# Mutating a minibinder against an archaeal RelE/ParE family toxin

A helix-borne tyrosine, flanked by leucines and lysines, marked the binding site on this target, an archaeal RelE/ParE family toxin from a type II toxin-antitoxin system. All structures and binding effects below were computed predictions, not measurements.

Target sequence: MPYEIIIPEKIQRIIDKKCDNHLKKRLYTKLLKLENAPQSYAKPLRVPLAGIWEIYFEKRWRVLFEINENEKMIIIVGFKHKDEMA

Starting binder, 93 residues: SSGENTVAFKLQIVLTYAALSREIFAAARAERDPARKLRLYRRLQDNLGELVDFLREAVREEPRSRYAGRFRRLYRKYSRAYRRNQRRVAALQ

A model of the two together, with the target as the first chain:
């Protein structure tokens, strides 16, 4: 059963500010691939960000998400430039 | 079929492709250099092809979703746009 992808409004606003339509197209098509195998494309982050997963997008961007296995949901919780990752 | 959030996400992808198509078309119409104009119409052709393919799959995968009618309508619309642009590219080669 595939995971549902959820982009909260706060994150959507960040994407809208940082991405033109060309970049959004590539971002969303990459995110859709998480539906079936999120952990194949992502790595878990360590404390203090335990429970957060990360994928790279276009080398300079990081997409952060949580996985809810019980509800089969992927919740996007961050869209950051690599230089914003502390 | 998929859950409600996934279907809404698929529609968002379609609308992003559509917005990009409009941007490329506007740029191509405004371009004065014939070689750059042709390259832009070819880029439009690629983008429309991807959009039509995505819509075909959405129509197949989401026949009972709340967006099913919209996917079918957009599939027909962008299939026609694809064919029109194909003729446009051929005329400019």
């Amino acid at each position: 059963m595939p995971y549902e992808i959820i982009i909260p409004e706060k994150i959507q606003r960040i994407i809208d500010k940082k991405c033109d339509n060309h970049l959004k197209k590539r971002l969303y098509t990459k995110l859709l691939k998480l539906e079936n195998a999120p952990q194949s494309y992502a790595k878990p982050l360590r404390v203090p960000l335990a429970g957060i997963w990360e994928i790279y997008f276009e080398k300079r961007w990081r997409v952060l998400f949580e996985i809810n296995e019980n509800e089969k949901m992927i919740i996007i919780v961050g869209f950051k430039h690599k230089d914003e990752m502390a | 079929s998929s859950g409600e959030n996934t279907v809404a996400f698929k529609l968002q992808i379609v609308l992003t492709y559509a917005a990009l198509s409009r941007e490329i078309f506007a740029a191509a119409r405004a371009e004065r250099d014939p070689a750059r104009k042709l390259r832009l119409y070819r880029r439009l052709q690629d983008n429309l092809g991807e959009l039509v393919d995505f819509l075909r799959e959405a129509v197949r995968e989401e026949p009972r979703s709340r967006y099913a009618g919209r996917f079918r309508r957009l599939y027909r619309k962008y299939s026609r746009a694809y064919r029109r642009n194909q003729r446009r590219v051929a005329a400019l080669q």

The binder's first helix lay across target Y28, with F9 and I13 on the neighbouring hydrophobic surface. Further along, binder T16, Y17 and L20 met a polar patch formed by target N21, H22, K24 and K25. Each step mutated the template, meaning the best design so far. Mutations always refer to the binder.

## 1. Q12E + T16L

With Q12E + T16L, there was reason to expect much weaker binding. Binder Q12 had hydrogen-bonded to target Q12 and Y28, while T16 had rested against target N21, K24 and K25. The variant could not be placed reliably. Either the new charge or the bulkier leucine may have been responsible.

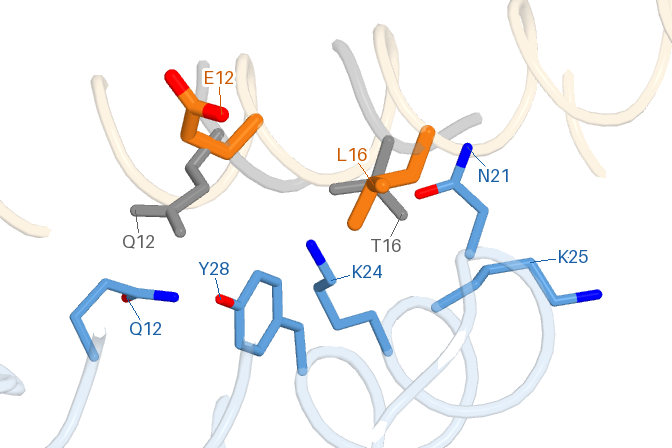
T16L and Q12E near target Q12, N21, K24, K25 and Y28, with old side chains gray, new ones orange and target residues blue. Only one of the repeated predictions is pictured each time, with dashes for its possible hydrogen bonds; the discussion ignores those that don't recur across predictions.

## 2. S21A + A58V

It seemed that S21A + A58V raised predicted affinity, and the pair entered the template. Neither position touched the target consistently, before or after, and binder N47 lost its hydrogen bond to target K25. Contacts did not explain the gain, although alanine generally suits a helix better than serine does.

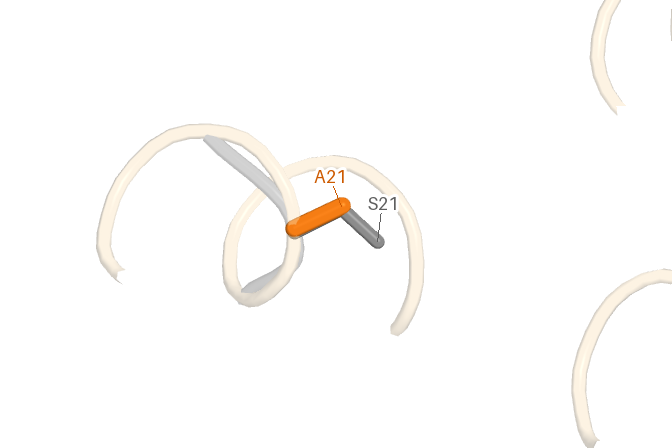
S21A, with no target residue close enough to be drawn.

## 3. I13V + A19V

I13V + A19V yielded a binder predicted to be looser. The shorter V13 still met target Y28 and L32, and V19 made fuller contact with target N21. Binder E4, N5 and Q12 lost hydrogen bonds, while T6 and N47 gained them. Valine may have filled position 13 less well, but neither mutation was isolated.

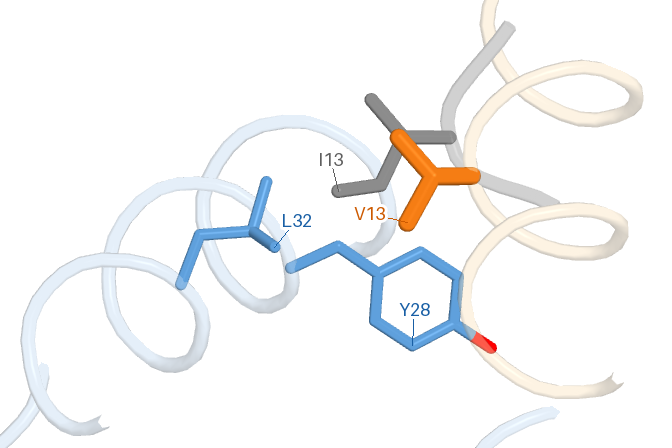
I13V beside target Y28 and L32.

## 4. L20A + Q45N

After L20A + Q45N, the binder was predicted to bind more tightly and became the template. L20 had touched target N21, H22 and K25, whereas alanine retained only N21. Position 45, in the second helix, made no lasting target contact.

Binder E23 and I24 now reached target H22, and N47 regained its bond to K25, although binder E4 lost a backbone hydrogen bond and E50 its salt bridge. Removing bulk may have let the helix settle against the polar patch, though Q45N could also have contributed.

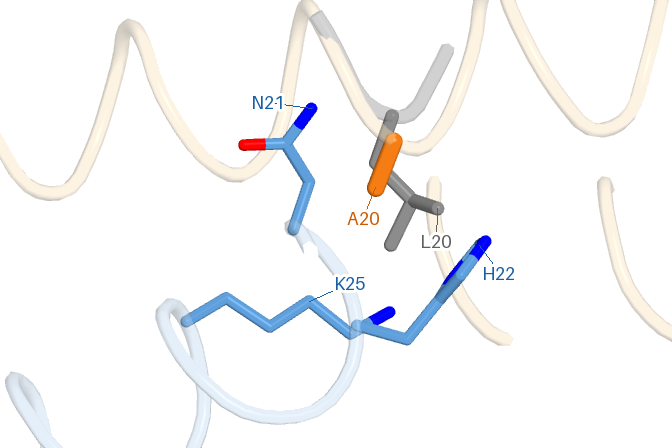
L20A beside target N21, H22 and K25.

## 5. I13Y + R43Q

For I13Y + R43Q, predicted binding was far weaker, with no dependable bound structure. I13 had nestled against target Y28 and L32, whereas R43 had only grazed target H22. Crowding by the large tyrosine ring was therefore the likelier, though unproven, cause.

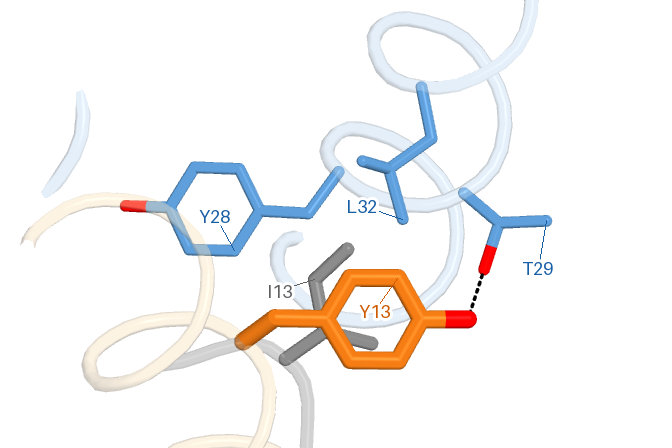
I13Y near target Y28, T29 and L32.

## 6. T16E

After T16E, the binder showed a large loss in predicted affinity, and its placement became uncertain. Glutamate might have seemed a natural partner for target K24 and K25. However, threonine had fitted closely against those lysines and N21, in a space that perhaps could not accommodate a longer, charged group.

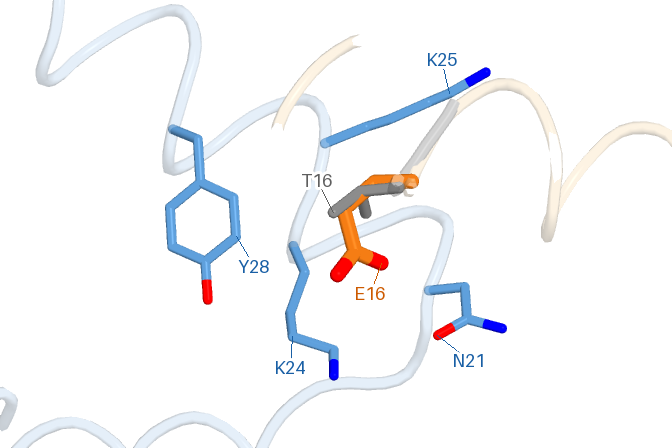
T16E near target N21, K24, K25 and Y28.

## 7. Q12F + E23L

Q12F + E23L was expected to weaken binding greatly, and no convincing complex emerged. Binder Q12 had hydrogen-bonded to target Q12 and Y28, and E23 to target N21 and H22. Neither hydrophobic replacement could supply those bonds, which plausibly cost the helix two points of attachment.

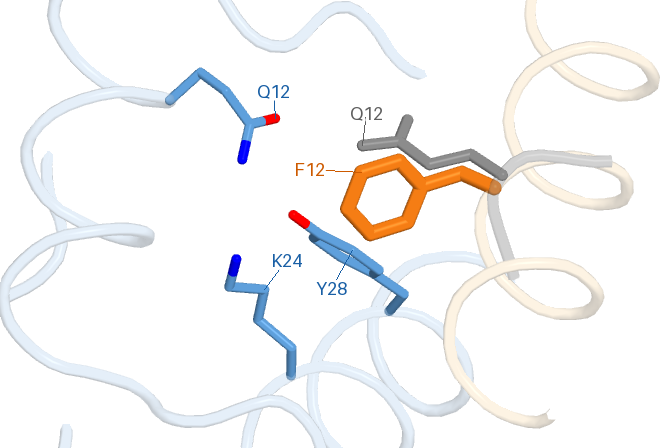
Q12F near target Q12, K24 and Y28, with the variant laid onto the earlier design's pose.

## 8. I13L + F54M

I13L + F54M appeared to leave predicted affinity much lower, without a trustworthy binding mode. Both original residues had contacted target L32, with I13 also touching Y28. The replacements were still hydrophobic, which suggested that shape mattered here: leucine branches differently from isoleucine, and methionine lacks a flat ring.

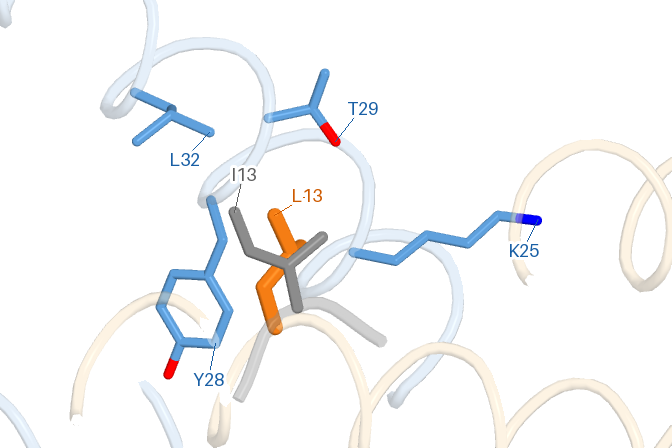
I13L near target K25, Y28, T29 and L32.

## 9. T6V + A20R

T6V + A20R yielded a far looser binder in the prediction, with no well-defined position on the target. T6 had lightly brushed target Y3, E4, I5, L32 and E35, and valine removed its hydroxyl. Arginine replaced a small contact with target N21 by a long cation near K25. Either change could have been costly.

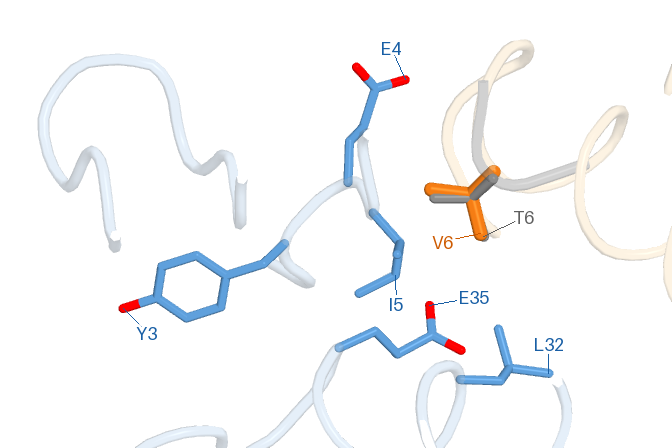
T6V near target Y3, E4, I5, L32 and E35, with the variant laid onto the earlier design's pose.

## 10. F9L

After F9L, the binder was predicted to hold more tightly, and this mutation was carried forward. Phenylalanine had touched target I5, I7, Y28, L31 and L32, of which leucine kept I5, Y28 and L32. Binder S2, E4 and T6 gained hydrogen bonds to target E35, E4 and the I5 backbone, respectively. Binder Q12 lost its hydrogen bonds, and A20 eased away from target N21. The smaller side chain may have seated the start of the helix better against the target's strand.

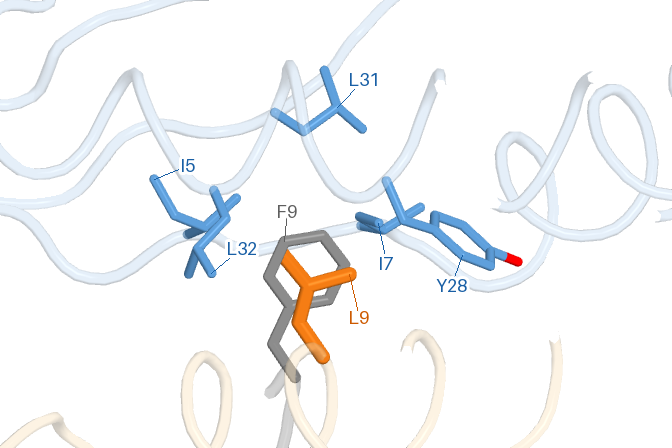
F9L among target I5, I7, Y28, L31 and L32.

## 11. L9V

With L9V, the modelled binder held the target far more loosely. Valine kept target Y28 and L32 but exchanged I5 for I7. Binder E4 lost its backbone hydrogen bond, and E23 and I24 lost hold of target H22. Valine was probably too short, disturbing both ends of the interface.

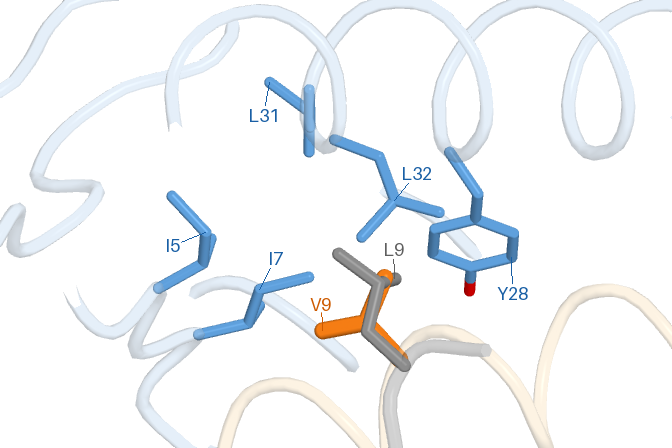
L9V among target I5, I7, Y28, L31 and L32.

## 12. E4F + A19E

E4F + A19E brought a large drop in predicted affinity. Binder F4 touched target I7 and Q12, and its backbone bonded to I7 instead of target E4. E19 turned a glancing contact with target N21 into a hydrogen bond. Meanwhile, binder S2 lost target E35, and N5 lost its backbone bond and its contact with target I6. The new contacts apparently came at the expense of a better arrangement along the strand.

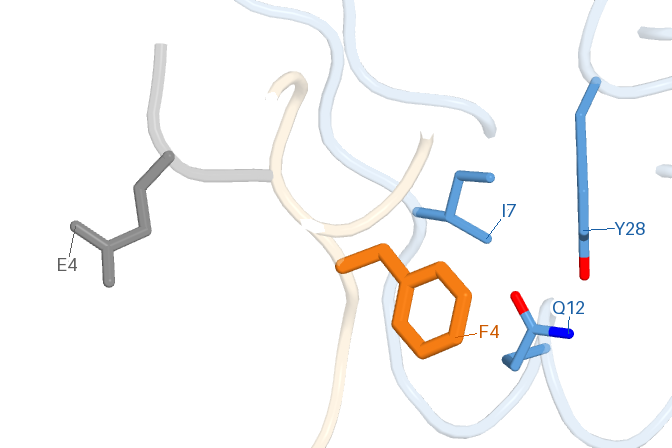
E4F near target I7, Q12 and Y28, with the old binder laid onto the new pose.

## 13. L9M + A20I

For L9M + A20I, there was reason to expect much weaker binding. M9 added target L31 to leucine's contacts, I20 pressed against target N21, H22 and K25, and binder E50 regained its salt bridge. Yet binder I13 lost target L32, T16 lost N21, and I24 lost H22. One or both replacements may have propped the helix away from the surface.

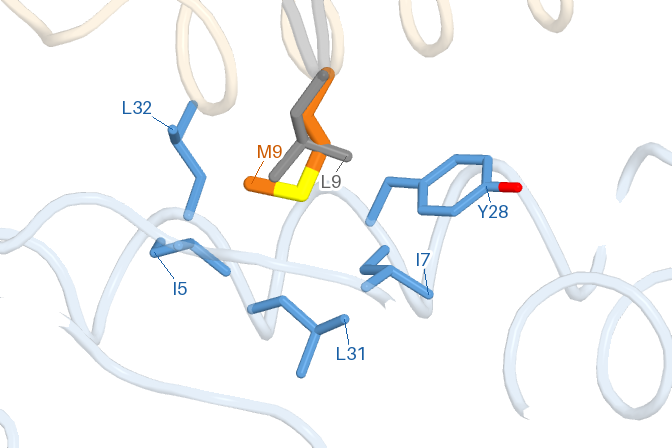
L9M among target I5, I7, Y28, L31 and L32.

## 14. Y17E

Y17E seemed to lower predicted affinity sharply. Glutamate kept tyrosine's contact with target K25 and added a salt bridge, while binder E50 and I13 also engaged that lysine. However, binder E23 and N47 lost their hydrogen bonds to target H22 and K25, respectively. A broad ring against the lysine's hydrocarbon stem may have been worth more than exposed charge pairs.

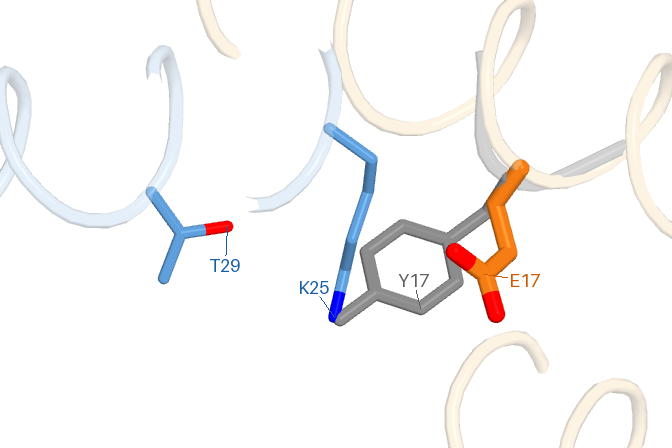
Y17E beside target K25 and T29.

## 15. T16V + Y17I

T16V + Y17I gave a binder computed to be much looser. V16 still touched target N21, K24 and K25, I17 still touched K25, and binder E50 formed its salt bridge. Elsewhere, binder I13 lost target L32, and E23 and I24 lost H22. Removing the threonine hydroxyl, the tyrosine ring or both may have shifted the helix.

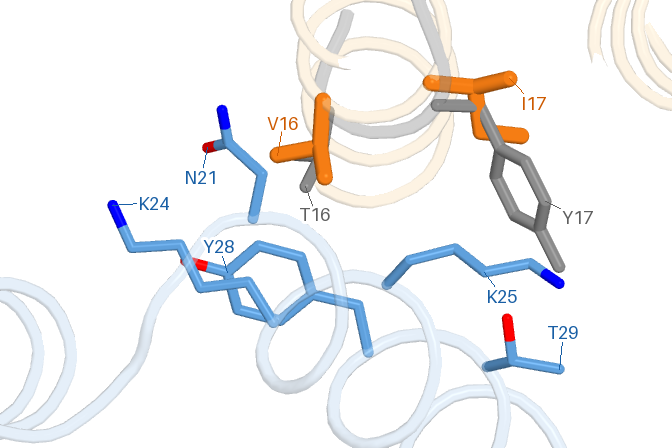
T16V and Y17I near target N21, K24, K25, Y28 and T29.

## 16. N5H

After N5H, the binder was predicted to bind about as before, and the template was retained. Histidine reproduced asparagine's hydrogen bonds to target E4 and its contact with I6, although binder S2 lost its bond to target E35. Either polar side chain seemed able to serve here.

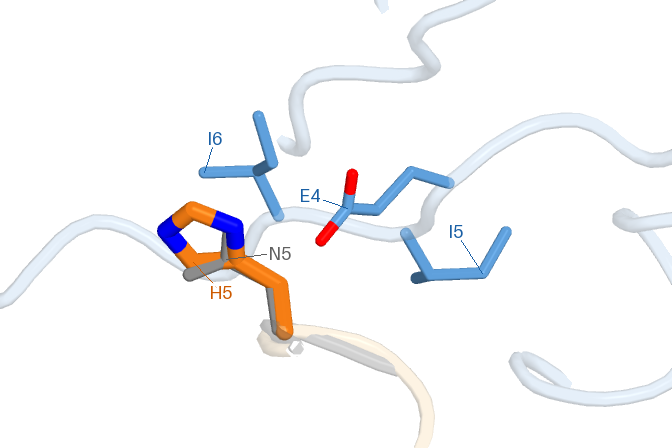
N5H beside target E4, I5 and I6.

## 17. L9K + Y17H

With L9K + Y17H, predicted binding was far weaker, and the complex could not be modelled with confidence. Lysine brought a charge where leucine had met target I5, Y28 and L32, while histidine offered target K25 a smaller ring. Burying the charge was a plausible penalty, but the two effects were not separated.

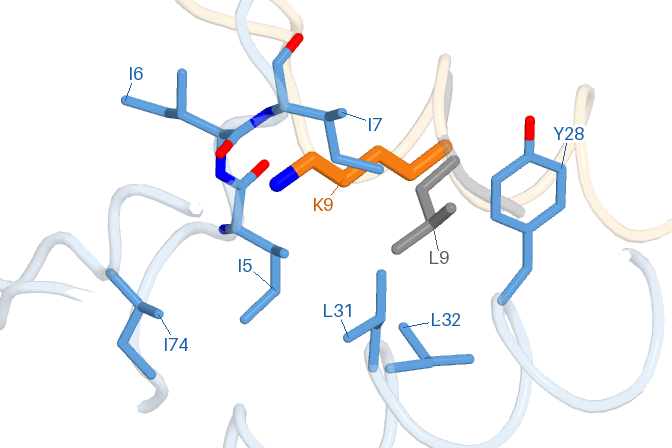
L9K near target I5, I6, I7, Y28, L31, L32 and I74, with the variant laid onto the earlier design's pose.

## 18. Q12K + A19L

After Q12K + A19L, predicted affinity was roughly level with the template, which was kept. Binder K12 preserved the contact with target Y28 and added a hydrogen bond to target Q12. L19 leaned more fully on target N21. These additions brought no evident benefit, perhaps because they lay at the edge of the interface.

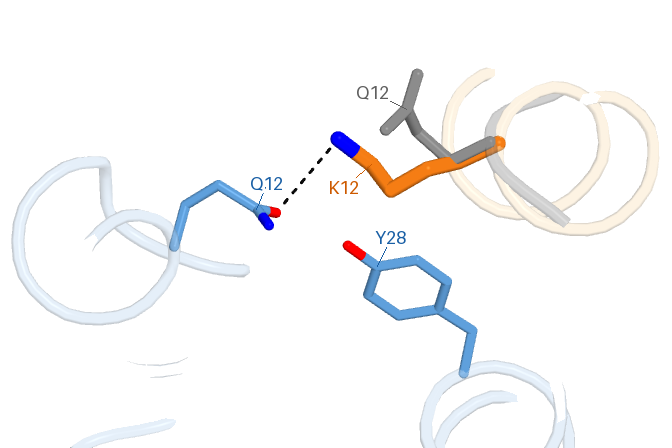
Q12K beside target Q12 and Y28.

## 19. Y17K

Y17K was expected to weaken binding greatly, and it left no reliable bound arrangement. It removed the ring resting on target K25 and set a like charge beside that lysine. Since glutamate had also fared badly, loss of the tyrosine probably mattered beyond any repulsion.

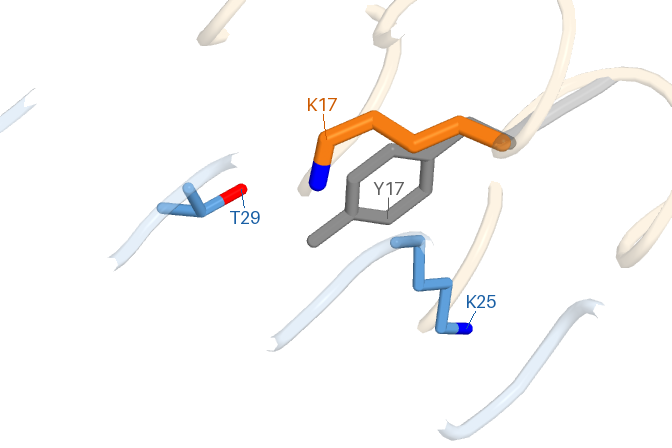
Y17K near target K25 and T29, with the variant laid onto the earlier design's pose.

## The final design

The best design came from step 10 and carried F9L + L20A + S21A + Q45N + A58V. It was predicted to bind far better than the starting binder, with a confidently modelled interface.

Final sequence: SSGENTVALKLQIVLTYAAAAREIFAAARAERDPARKLRLYRRLNDNLGELVDFLREVVREEPRSRYAGRFRRLYRKYSRAYRRNQRRVAALQ

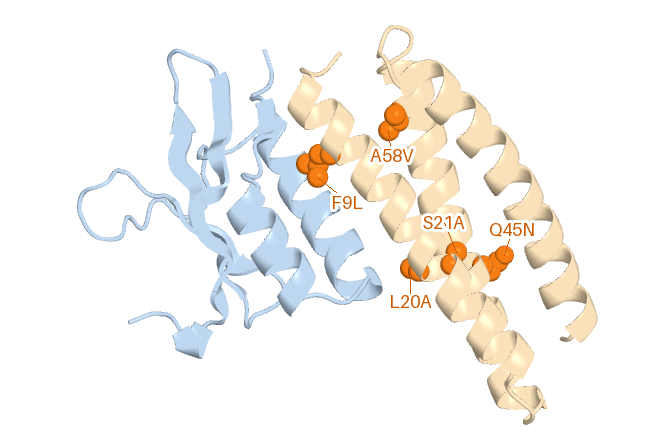
The final complex, with the target pale blue, the binder pale orange and side chains that differ from the start shown as orange spheres.

## What the predictions favored

At the hydrophobic surface around target I5, Y28 and L32, the predictions favored closely fitting nonpolar residues: leucine at binder position 9 and isoleucine at 13, supported by F54. Leucine outperformed both phenylalanine and valine at 9, and every variant that replaced I13 fared worse.

At the polar patch, they favored a compact threonine at binder position 16, tyrosine at 17 against target K25, and a small residue at 20, although the evidence for position 20 came only from paired mutations. Binder E23 and I24 engaged target H22, and N47 bonded to K25. At the other end, binder S2, E4, N5 and T6 supplied hydrogen bonds to the target's strand and E35. Histidine was tolerated at position 5, as were lysine at 12 and leucine at 19 together.

The changes to avoid were charges at binder positions 16 and 17 and, less certainly, a charge at 9 or bulk at 13 and 20. Extra contacts and salt bridges did not in themselves improve predicted binding, which appeared to depend on keeping the helix seated at both the target's strand and H22.